The target is a DUF2958 domain-containing protein from a Thermoanaerobaculia bacterium: MNEPTATTPRHLEQLLPLLRRYVPATQLRFLWSLATDSEEAEAFANQLRELATTIDAMPLTYQGDRIARLHYFAPSADWWITELDAGDGTASHPRLEPQHQAFGLSRLFDDPELGYISLPELLRTPGVEIDLYWSPKSVEDLRARCAR

The starting design is a 64-residue minibinder: MIKVEDYKNKKFKSKEEIIDTLVKAHLQSREVMYELIKLLIKKGDINADIAFEAMNRGKEAYSQ

The two are predicted to dock like this:
Amino acid sequence: MNEPTATTPRHLEQLLPLLRRYVPATQLRFLWSLATDSEEAEAFANQLRELATTIDAMPLTYQGDRIARLHYFAPSADWWITELDAGDGTASHPRLEPQHQAFGLSRLFDDPELGYISLPELLRTPGVEIDLYWSPKSVEDLRARCAR
Amino acid sequence: MIKVEDYKNKKFKSKEEIIDTLVKAHLQSREVMYELIKLLIKKGDINADIAFEAMNRGKEAYSQ
């Protein structure tokens, strides 16, 4: 009898294209290792599935409710995401790359600003991680916390 | 060998060096945390819930 297969659950591997677009590469490598090759693999796999479910359920551009459902952080910086660009793979201009962006509240300094966020640029930011324990909060609440 | 005066007096020569050093320290600390979590899970000393809490508490220290 062959050894049982699946060092990685098959449906988890189906999430990888999505997760690569939203999870910083170094962070994803560690989480993937825990989800596929550890004694707690199922718990970490469930965490990644929940994250993917949250991403899939995000409001699209112009459909948001001003609730940040994703949070990225780096030393002294935060990005709270309220909407994702639907992104059909077409460029907004013939000579531009297709858009991959989000909308939300960014705090790179003391004064937070609402606006568009380039996901490729965010994910390449040194030290950035996606917050795995984020509970949804409104932009209004986040601005009040930043004002302190 | 690094002297105490180097830490107190000349740790940082510019704003850019401060930022680079903090980013490197952050990356090292997160990497150590993840590798330690993997080892402790392998030993059976912690479970996933404890690992998740440790990752969250480390994040909160930087989010303040």
């Amino acid at each position: 009898m062959n050894e049982p297969t699946a060092t990685t659950p098959r449906h988890l591997e189906q999430l990888l294209p999505l997760l690569r677009r939203y999870v910083p590469a170094t962070q994803l490598r560690f989480l993937w290792s825990l989800a596929t090759d550890s004694e707690e693999a199922e718990a970490f796999a469930n965490q990644l599935r929940e994250l993917a479910t949250t991403i899939d359920a995000m409001p699209l551009t112009y459909q948001g409710d001003r609730i940040a459902r994703l949070h990225y952080f780096a030393p002294s910086a935060d990005w709270w995401i309220t909407e994702l660009d639907a992104g059909d793979g077409t460029a907004s201009h013939p000579r531009l790359e297709p858009q991959h962006q989000a909308f939300g509240l960014s705090r790179l300094f003391d004064d937070p600003e609402l606006g568009y966020i380039s996901l490729p640029e965010l994910l390449r930011t040194p030290g950035v991680e996606i917050d795995l324990y984020w509970s949804p909060k409104s932009v209004e609440d986040l601005r009040a916390r930043c004002a302190r | 060998m690094i002297k105490v005066e180097d830490y107190k007096n000349k740790k940082f020569k510019s704003k850019e060096e401060i930022i680079d050093t903090l980013v490197k320290a952050h990356l090292q600390s997160r990497e150590v945390m993840y590798e330690l979590i993997k080892l402790l899970i392998k030993k059976g000393d912690i479970n996933a819930d404890i690992a998740f809490e440790a990752m969250n508490r480390g994040k909160e220290a930087y989010s303040q």

One side of the site is helical, presenting the target's Phe30, Leu34, Phe44 and Gln47. The other is made of strands and loops, with its Phe73 and Tyr133 near the acidic Asp78, Glu129 and Asp131. The binder meets this surface with its second, third and fourth helices. All structures here come from a model, and every effect on binding is a prediction from scoring them, not a measurement.

The first variant makes the edit I41N in the binder's third helix, where Ile41 rests against the target's Glu39, Glu40 and Phe44. Predicted affinity falls sharply, and the model cannot place the binder with confidence. A polar amide is probably a poor substitute for a hydrocarbon side chain beside Phe44. The starting design remains the running best.

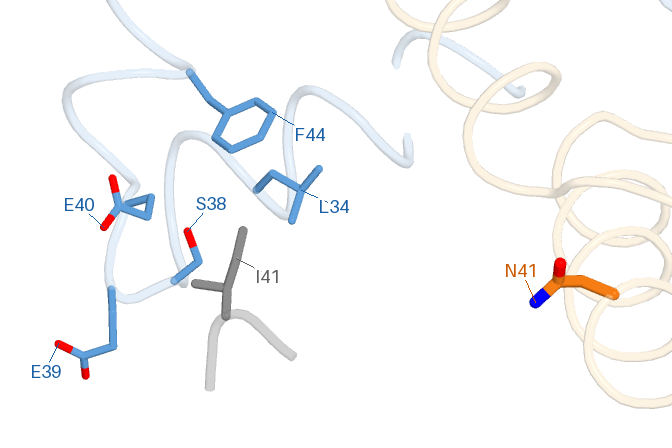
I41N overlaid on the earlier pose near the target's Glu39, Glu40 and Phe44, with the old side chain gray, the new one orange and target residues blue. Dashes in these pictures mark polar contacts in a single prediction; the discussion ignores those that don't recur across predictions.

D49E lengthens an acidic side chain in the fourth helix that has no stable contact with the target. Predicted affinity is much higher, and this becomes the running best. Glu49 makes no lasting contact either, but the binder's His26 trades the target's Pro75 for a hydrogen bond to Glu129, and the binder's Glu31 settles against the target's Thr26 and Phe30. Glutamate favors helices more than aspartate does, so the benefit may be indirect.

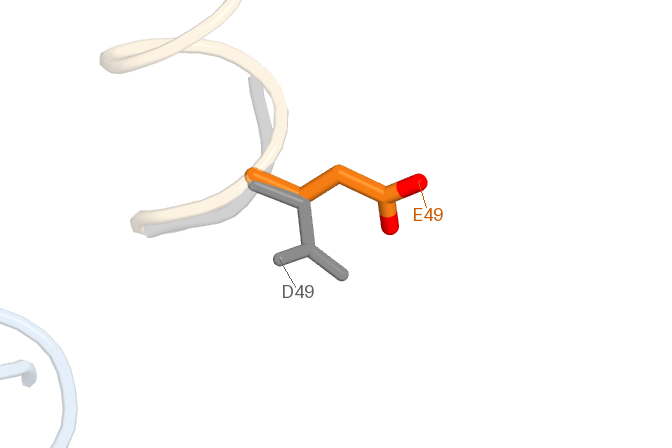
D49E, with no target residue near enough to draw.

Next come K15E in the second helix and E53K and S63R in the fourth, all replacing residues that do not engage the target. Predicted affinity rises, and all three edits are carried forward. Only Arg63 reaches across: it forms a salt bridge with the target's Asp78 and hydrogen bonds to the backbone of Ala74, Pro75 and Ala77, despite the like charge of the target's nearby Arg107. That makes it a plausible contributor, though the three edits share the credit.

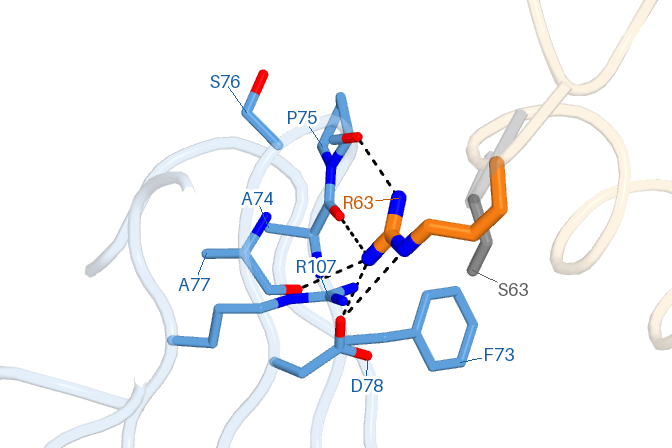
S63R beside the target's Ala74, Pro75, Ala77, Asp78 and Arg107.

E16K reverses a charge in the second helix, where Glu16 has no regular partner on the target. The variant is far inferior by the score. Lys16 finds no partner either, yet the binder's Arg30 loses its packing on the target's Glu129, and its Tyr34 leaves the target's Gln27 and Leu31. The contacts do not reveal how a remote edit causes this.

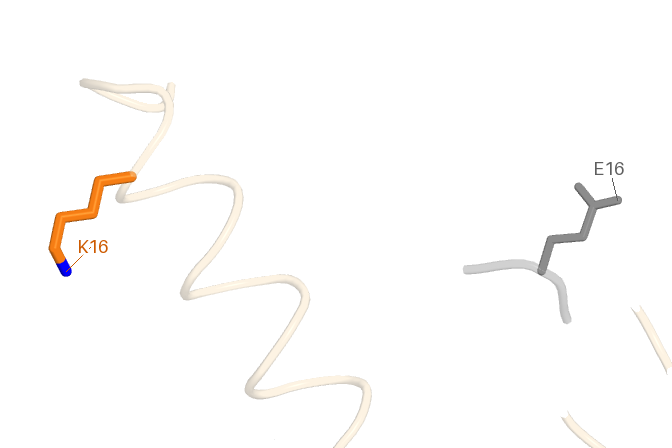
E16K, with the old binder overlaid on the new pose and no target residue close enough to show.

Another variant combines I41A, F52Y and K59W. The binder's Ile41 lies on the target's Glu40 and Phe44. In the fourth helix, Phe52 sits against the target's Phe44, Gln47 and Tyr133, while Lys59 lies along its Phe73 and forms a salt bridge with Asp131. Predicted affinity falls steeply, and no reliable pose emerges. Lost nonpolar bulk, an added hydroxyl and a missing charge could each matter.

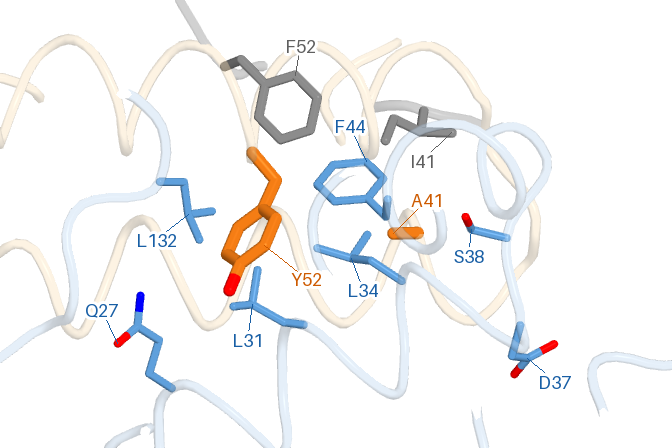
F52Y and I41A overlaid on the earlier pose, with target residues including Leu34, Phe44 and Leu132.

R57K swaps one positive residue for another at a fourth-helix position with no steady hold on the target. Predicted affinity is much lower. Lys57 also stays out of the interface, but the pose moves: the binder's Tyr34 lets go of the target's Gln27 and Leu31, and its Lys38 loses a salt bridge to the target's Asp37. Arg57 may support the binder's own structure, although the contacts cannot establish that.

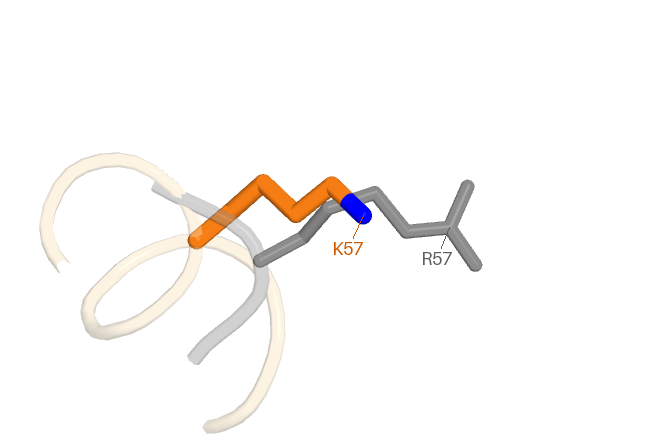
R57K, with no target residue within drawing range.

F52Y now appears alone, adding a hydroxyl to the ring that meets the target's Phe44, Gln47 and Tyr133. Predicted affinity falls. Tyr52 keeps those partners and even hydrogen bonds to the backbone of the target's Ala43, while farther along the helix Arg63 loses its bonds to the target's Ala74 and Pro75. Making room for the hydroxyl may nudge the helix, so an extra hydrogen bond need not be a net gain.

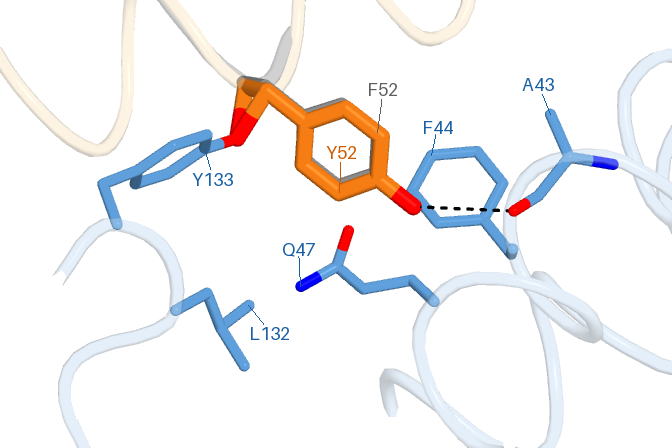
F52Y among the target's Ala43, Phe44, Gln47 and Tyr133.

K38V, F52V and K59P arrive together. In the third helix, Lys38 touches the target's Leu34, hydrogen bonds to Ser33 and pairs with Asp37; the binder's Phe52 and Lys59 have the partners described above. By the score, the result is far inferior. Val38 keeps only the target's Leu34, Val52 no longer reaches Phe44, and Pro59 touches Phe73 without pairing with Asp131. Proline also tends to disrupt helices, leaving several possible causes.

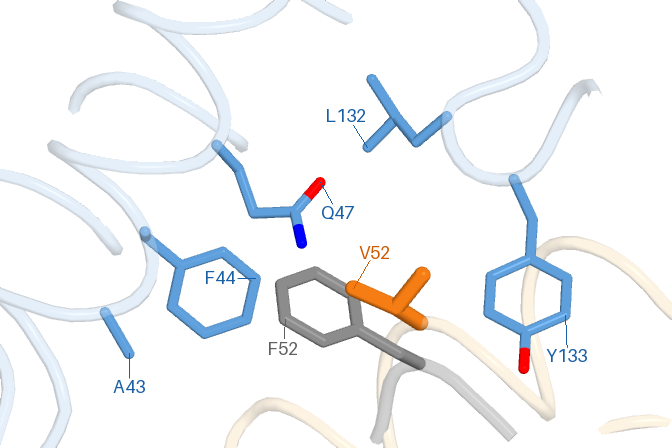
F52V with the target's Phe44, Gln47 and Tyr133.

K59R keeps the positive charge where the lysine lies across the target's Phe73 and pairs with Asp131. Predicted affinity drops a long way. Arg59 still touches Phe73, but the salt bridge is gone and the binder sits differently, its Tyr34 parting from the target's Gln27 and Leu31. Charge alone seems insufficient here: lysine's length and compact tip probably suit the position of Asp131.

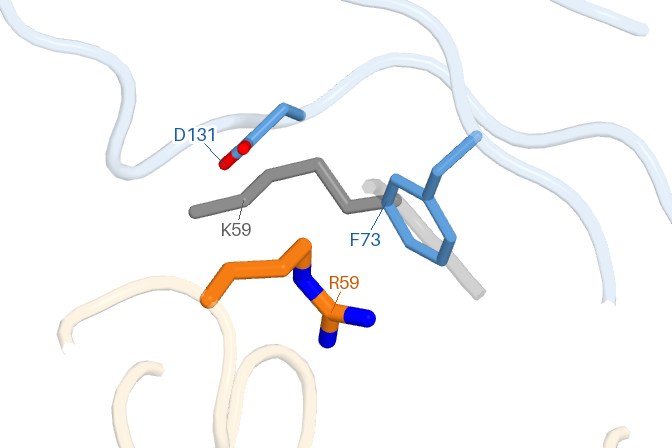
K59R by the target's Phe73 and Asp131, with the old binder overlaid on the new pose.

F52I puts a branched aliphatic side chain in place of the ring against the target's Phe44, Gln47 and Tyr133. Predicted affinity is far lower. Ile52 touches the same three residues, but the binder's Arg63 loses its hydrogen bonds to the target's 74–77 backbone. Taken with the tyrosine result, this suggests that the spot favors the particular shape of a plain phenyl ring.

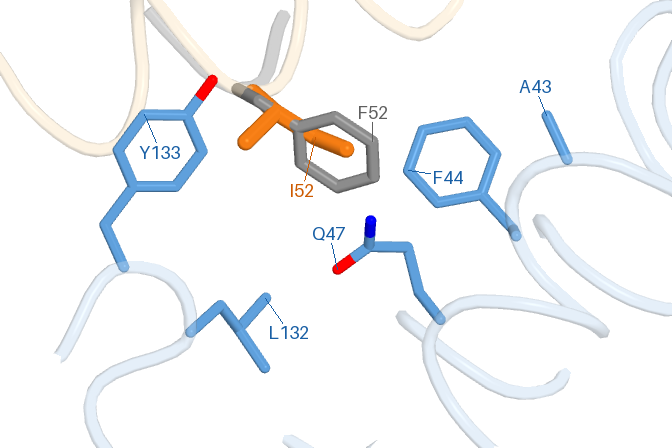
F52I next to the target's Phe44, Gln47 and Tyr133.

Y34N, E35L and K38L all alter the third helix. The binder's Tyr34 covers the target's Gln27, Phe30 and Leu31, Glu35 leans on that same Phe30, and Lys38 engages the target's Ser33, Leu34 and Asp37. Predicted affinity falls heavily, with no trustworthy placement of the binder. Losing the tyrosine's broad surface could be responsible, but its effect cannot be separated from the other two.

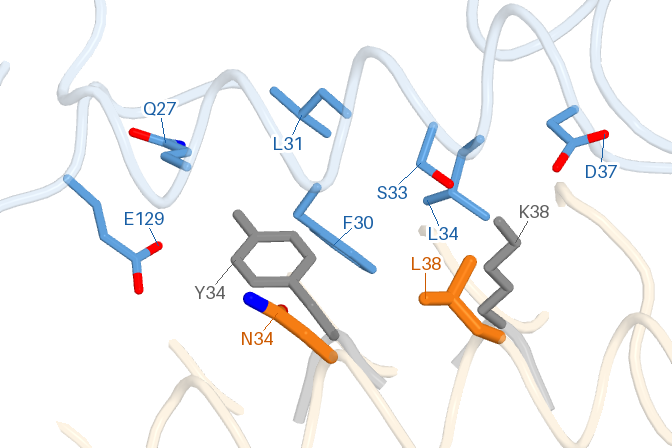
Y34N and K38L facing the target's Gln27, Phe30, Leu31, Ser33, Leu34 and Asp37.

R63N shortens and neutralizes the side chain that bonds to the target's Asp78 and the backbone of Ala74, Pro75 and Ala77. This variant is far inferior by the score. Asn63 only grazes the target's Phe73, Ala74 and Asp78, and the binder's third helix sheds contacts too. Asparagine is probably too short to hold this edge of the site.

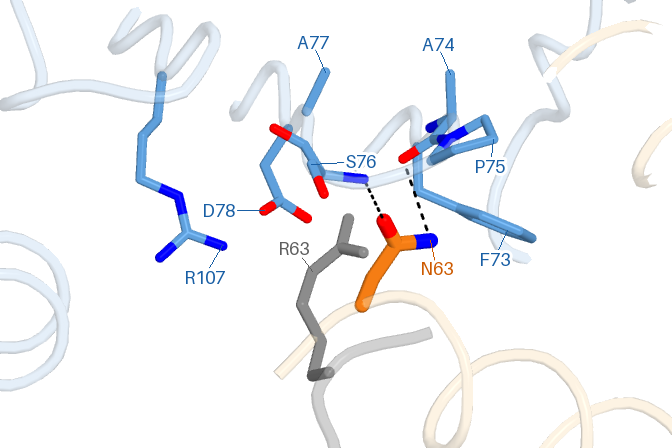
R63N near the target's Phe73, Ala74 and Asp78.

Y34K, I41F and R63K change three separate parts of the interface: the tyrosine on the target's Gln27, Phe30 and Leu31, the isoleucine on its Glu40 and Phe44, and the arginine at its Asp78. Predicted affinity is much lower, and the model settles on no dependable pose. A missing ring at 34, crowding at 41 and fewer hydrogen-bond donors at 63 are all candidates.

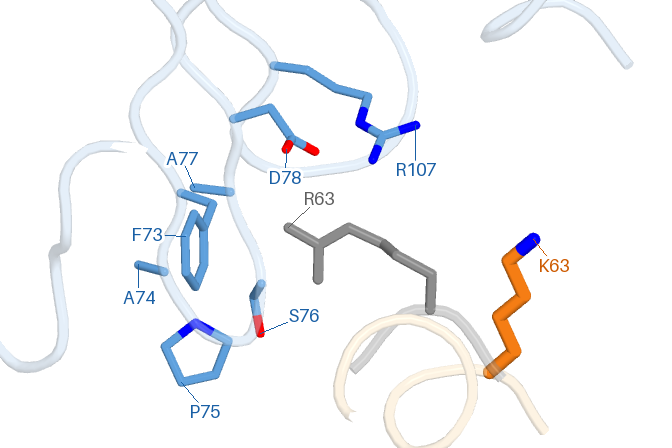
R63K overlaid on the earlier pose, alongside the target's Ala74, Pro75, Ala77 and Asp78.

A51Q enlarges a fourth-helix residue that just brushes the target's Phe44. Predicted affinity plunges, and the binder's placement becomes uncertain. The alanine's value likely lies in being small, letting the helix approach a nonpolar patch where a long, polar glutamine would not fit.

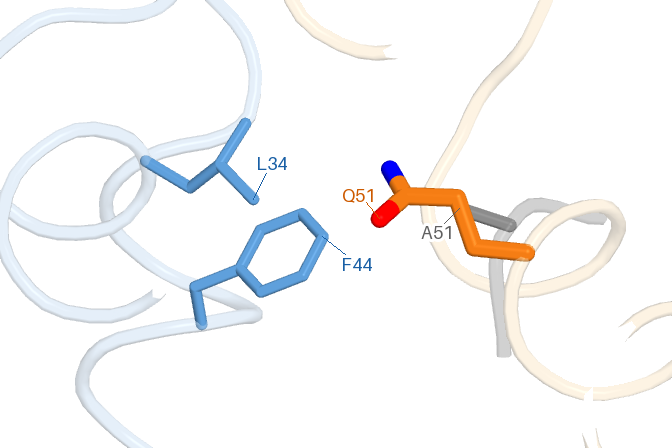
A51Q overlaid on the earlier pose near the target's Leu34 and Phe44.

K38M removes the charge from the residue that meets the target's Ser33, Leu34 and Asp37. Predicted affinity is essentially unchanged, so the running best keeps its lysine. Met38 gives up the polar bonds and lies on the target's Phe30 and Leu34, perhaps making up the difference through nonpolar contact. The binder's Arg63 also loses two backbone bonds, as it does with F52Y, so that loss alone need not be costly.

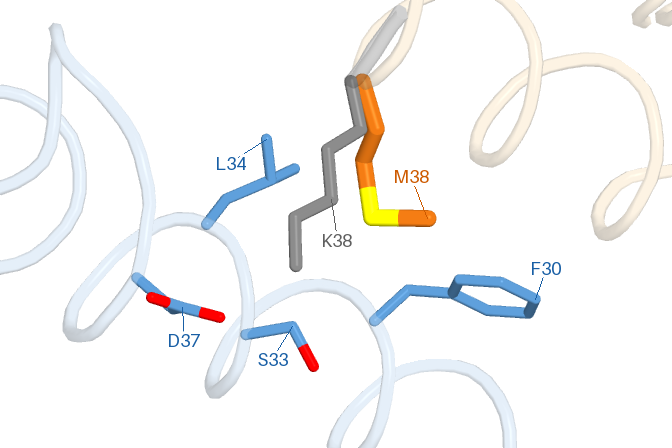
K38M beside the target's Phe30, Ser33, Leu34 and Asp37.

V32E introduces an acid into the third helix, replacing a valine with no persistent target contact. The variant is superior by the score and becomes the running best. Glu32 stays off the target, but its helix adjusts: the binder's Arg30 and Tyr34 pick up the target's Thr26, and its Ile37 takes up contact with Phe30 as Glu31 and Glu35 leave it. Glutamate may stabilize the helix better than valine, though the contacts do not settle the cause.

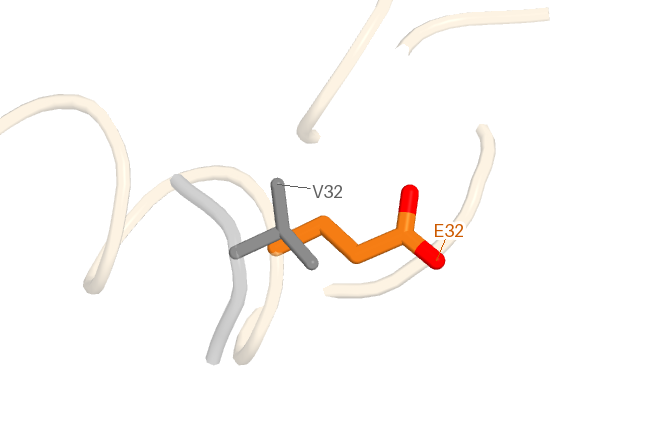
V32E, with no target residue close enough to include.

Y34R replaces a ring that now spans the target's Thr26, Gln27, Phe30 and Glu129 and hydrogen bonds to that glutamate. Predicted affinity is lower. Arg34 keeps Phe30, and both it and the binder's Arg30 form salt bridges with Glu129, but Arg34 misses Thr26 and Gln27 and the binder's His26 loses its bond to Glu129. The new ion pairs apparently do not repay the lost coverage.

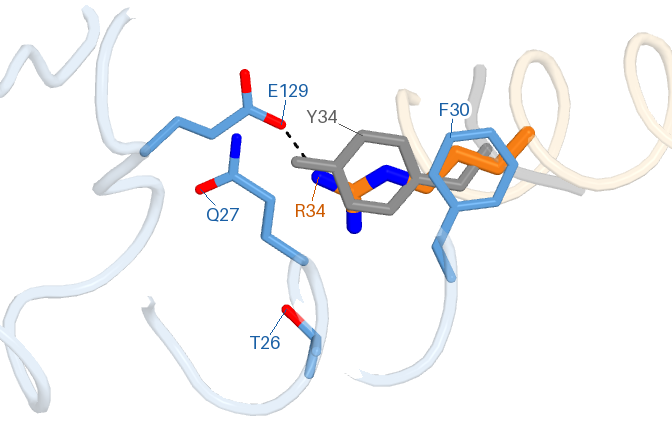
Y34R among the target's Thr26, Gln27, Phe30 and Glu129.

R63Y puts an aromatic residue where arginine pairs with the target's Asp78 and bonds to the backbone of Ala74, Pro75 and Ala77. Predicted affinity holds about level, and the arginine stays. Tyr63 lacks the backbone bonds but lies against Asp78 and hydrogen bonds to it. Set beside the asparagine result, this suggests that reaching Asp78 matters more than carrying a positive charge.

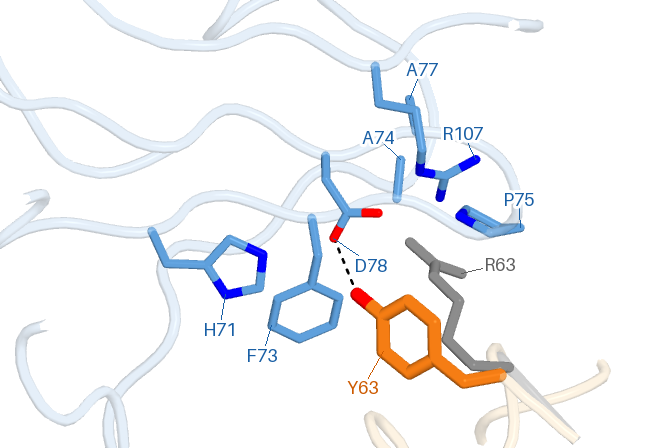
R63Y with the target's Phe73, Ala74, Pro75, Ala77 and Asp78.

The best design overall carries K15E, V32E, D49E, E53K and S63R. Its predicted affinity is far higher than that of the start, and its interface is modelled with confidence: MIKVEDYKNKKFKSEEEIIDTLVKAHLQSREEMYELIKLLIKKGDINAEIAFKAMNRGKEAYRQ

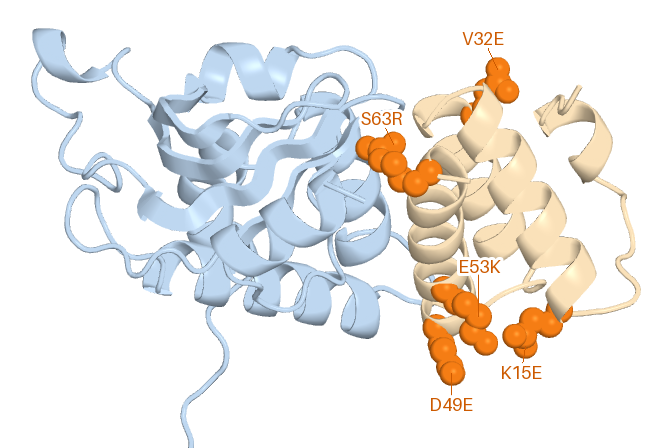
The whole final complex, with the target pale blue, the binder pale orange and side chains that differ from the start as orange spheres.

Against this target, the predictions favor a closely fitted nonpolar center around its Phe44: isoleucine at binder position 41, a small alanine at 51, and phenylalanine at 52, which also meets the target's Gln47 and Tyr133. On one flank they favor tyrosine at 34, covering the target's Phe30 and joining the binder's His26 and Arg30 around the target's Glu129. On the other they favor lysine at 59 for the target's Phe73 and Asp131, and a long hydrogen-bond donor at 63, arginine or tyrosine, for its Asp78. Position 38 accepts lysine or methionine over the target's Leu34.

The predictions argue against polar amides at 41 and 51, a short side chain at 63, and trading the ring at 34 for a charge. Even conservative swaps at 52 and 59 are costly. Away from the interface, they favor glutamate at 32 and 49 and keeping Glu16 and Arg57, so residues that never settle on the target deserve attention too.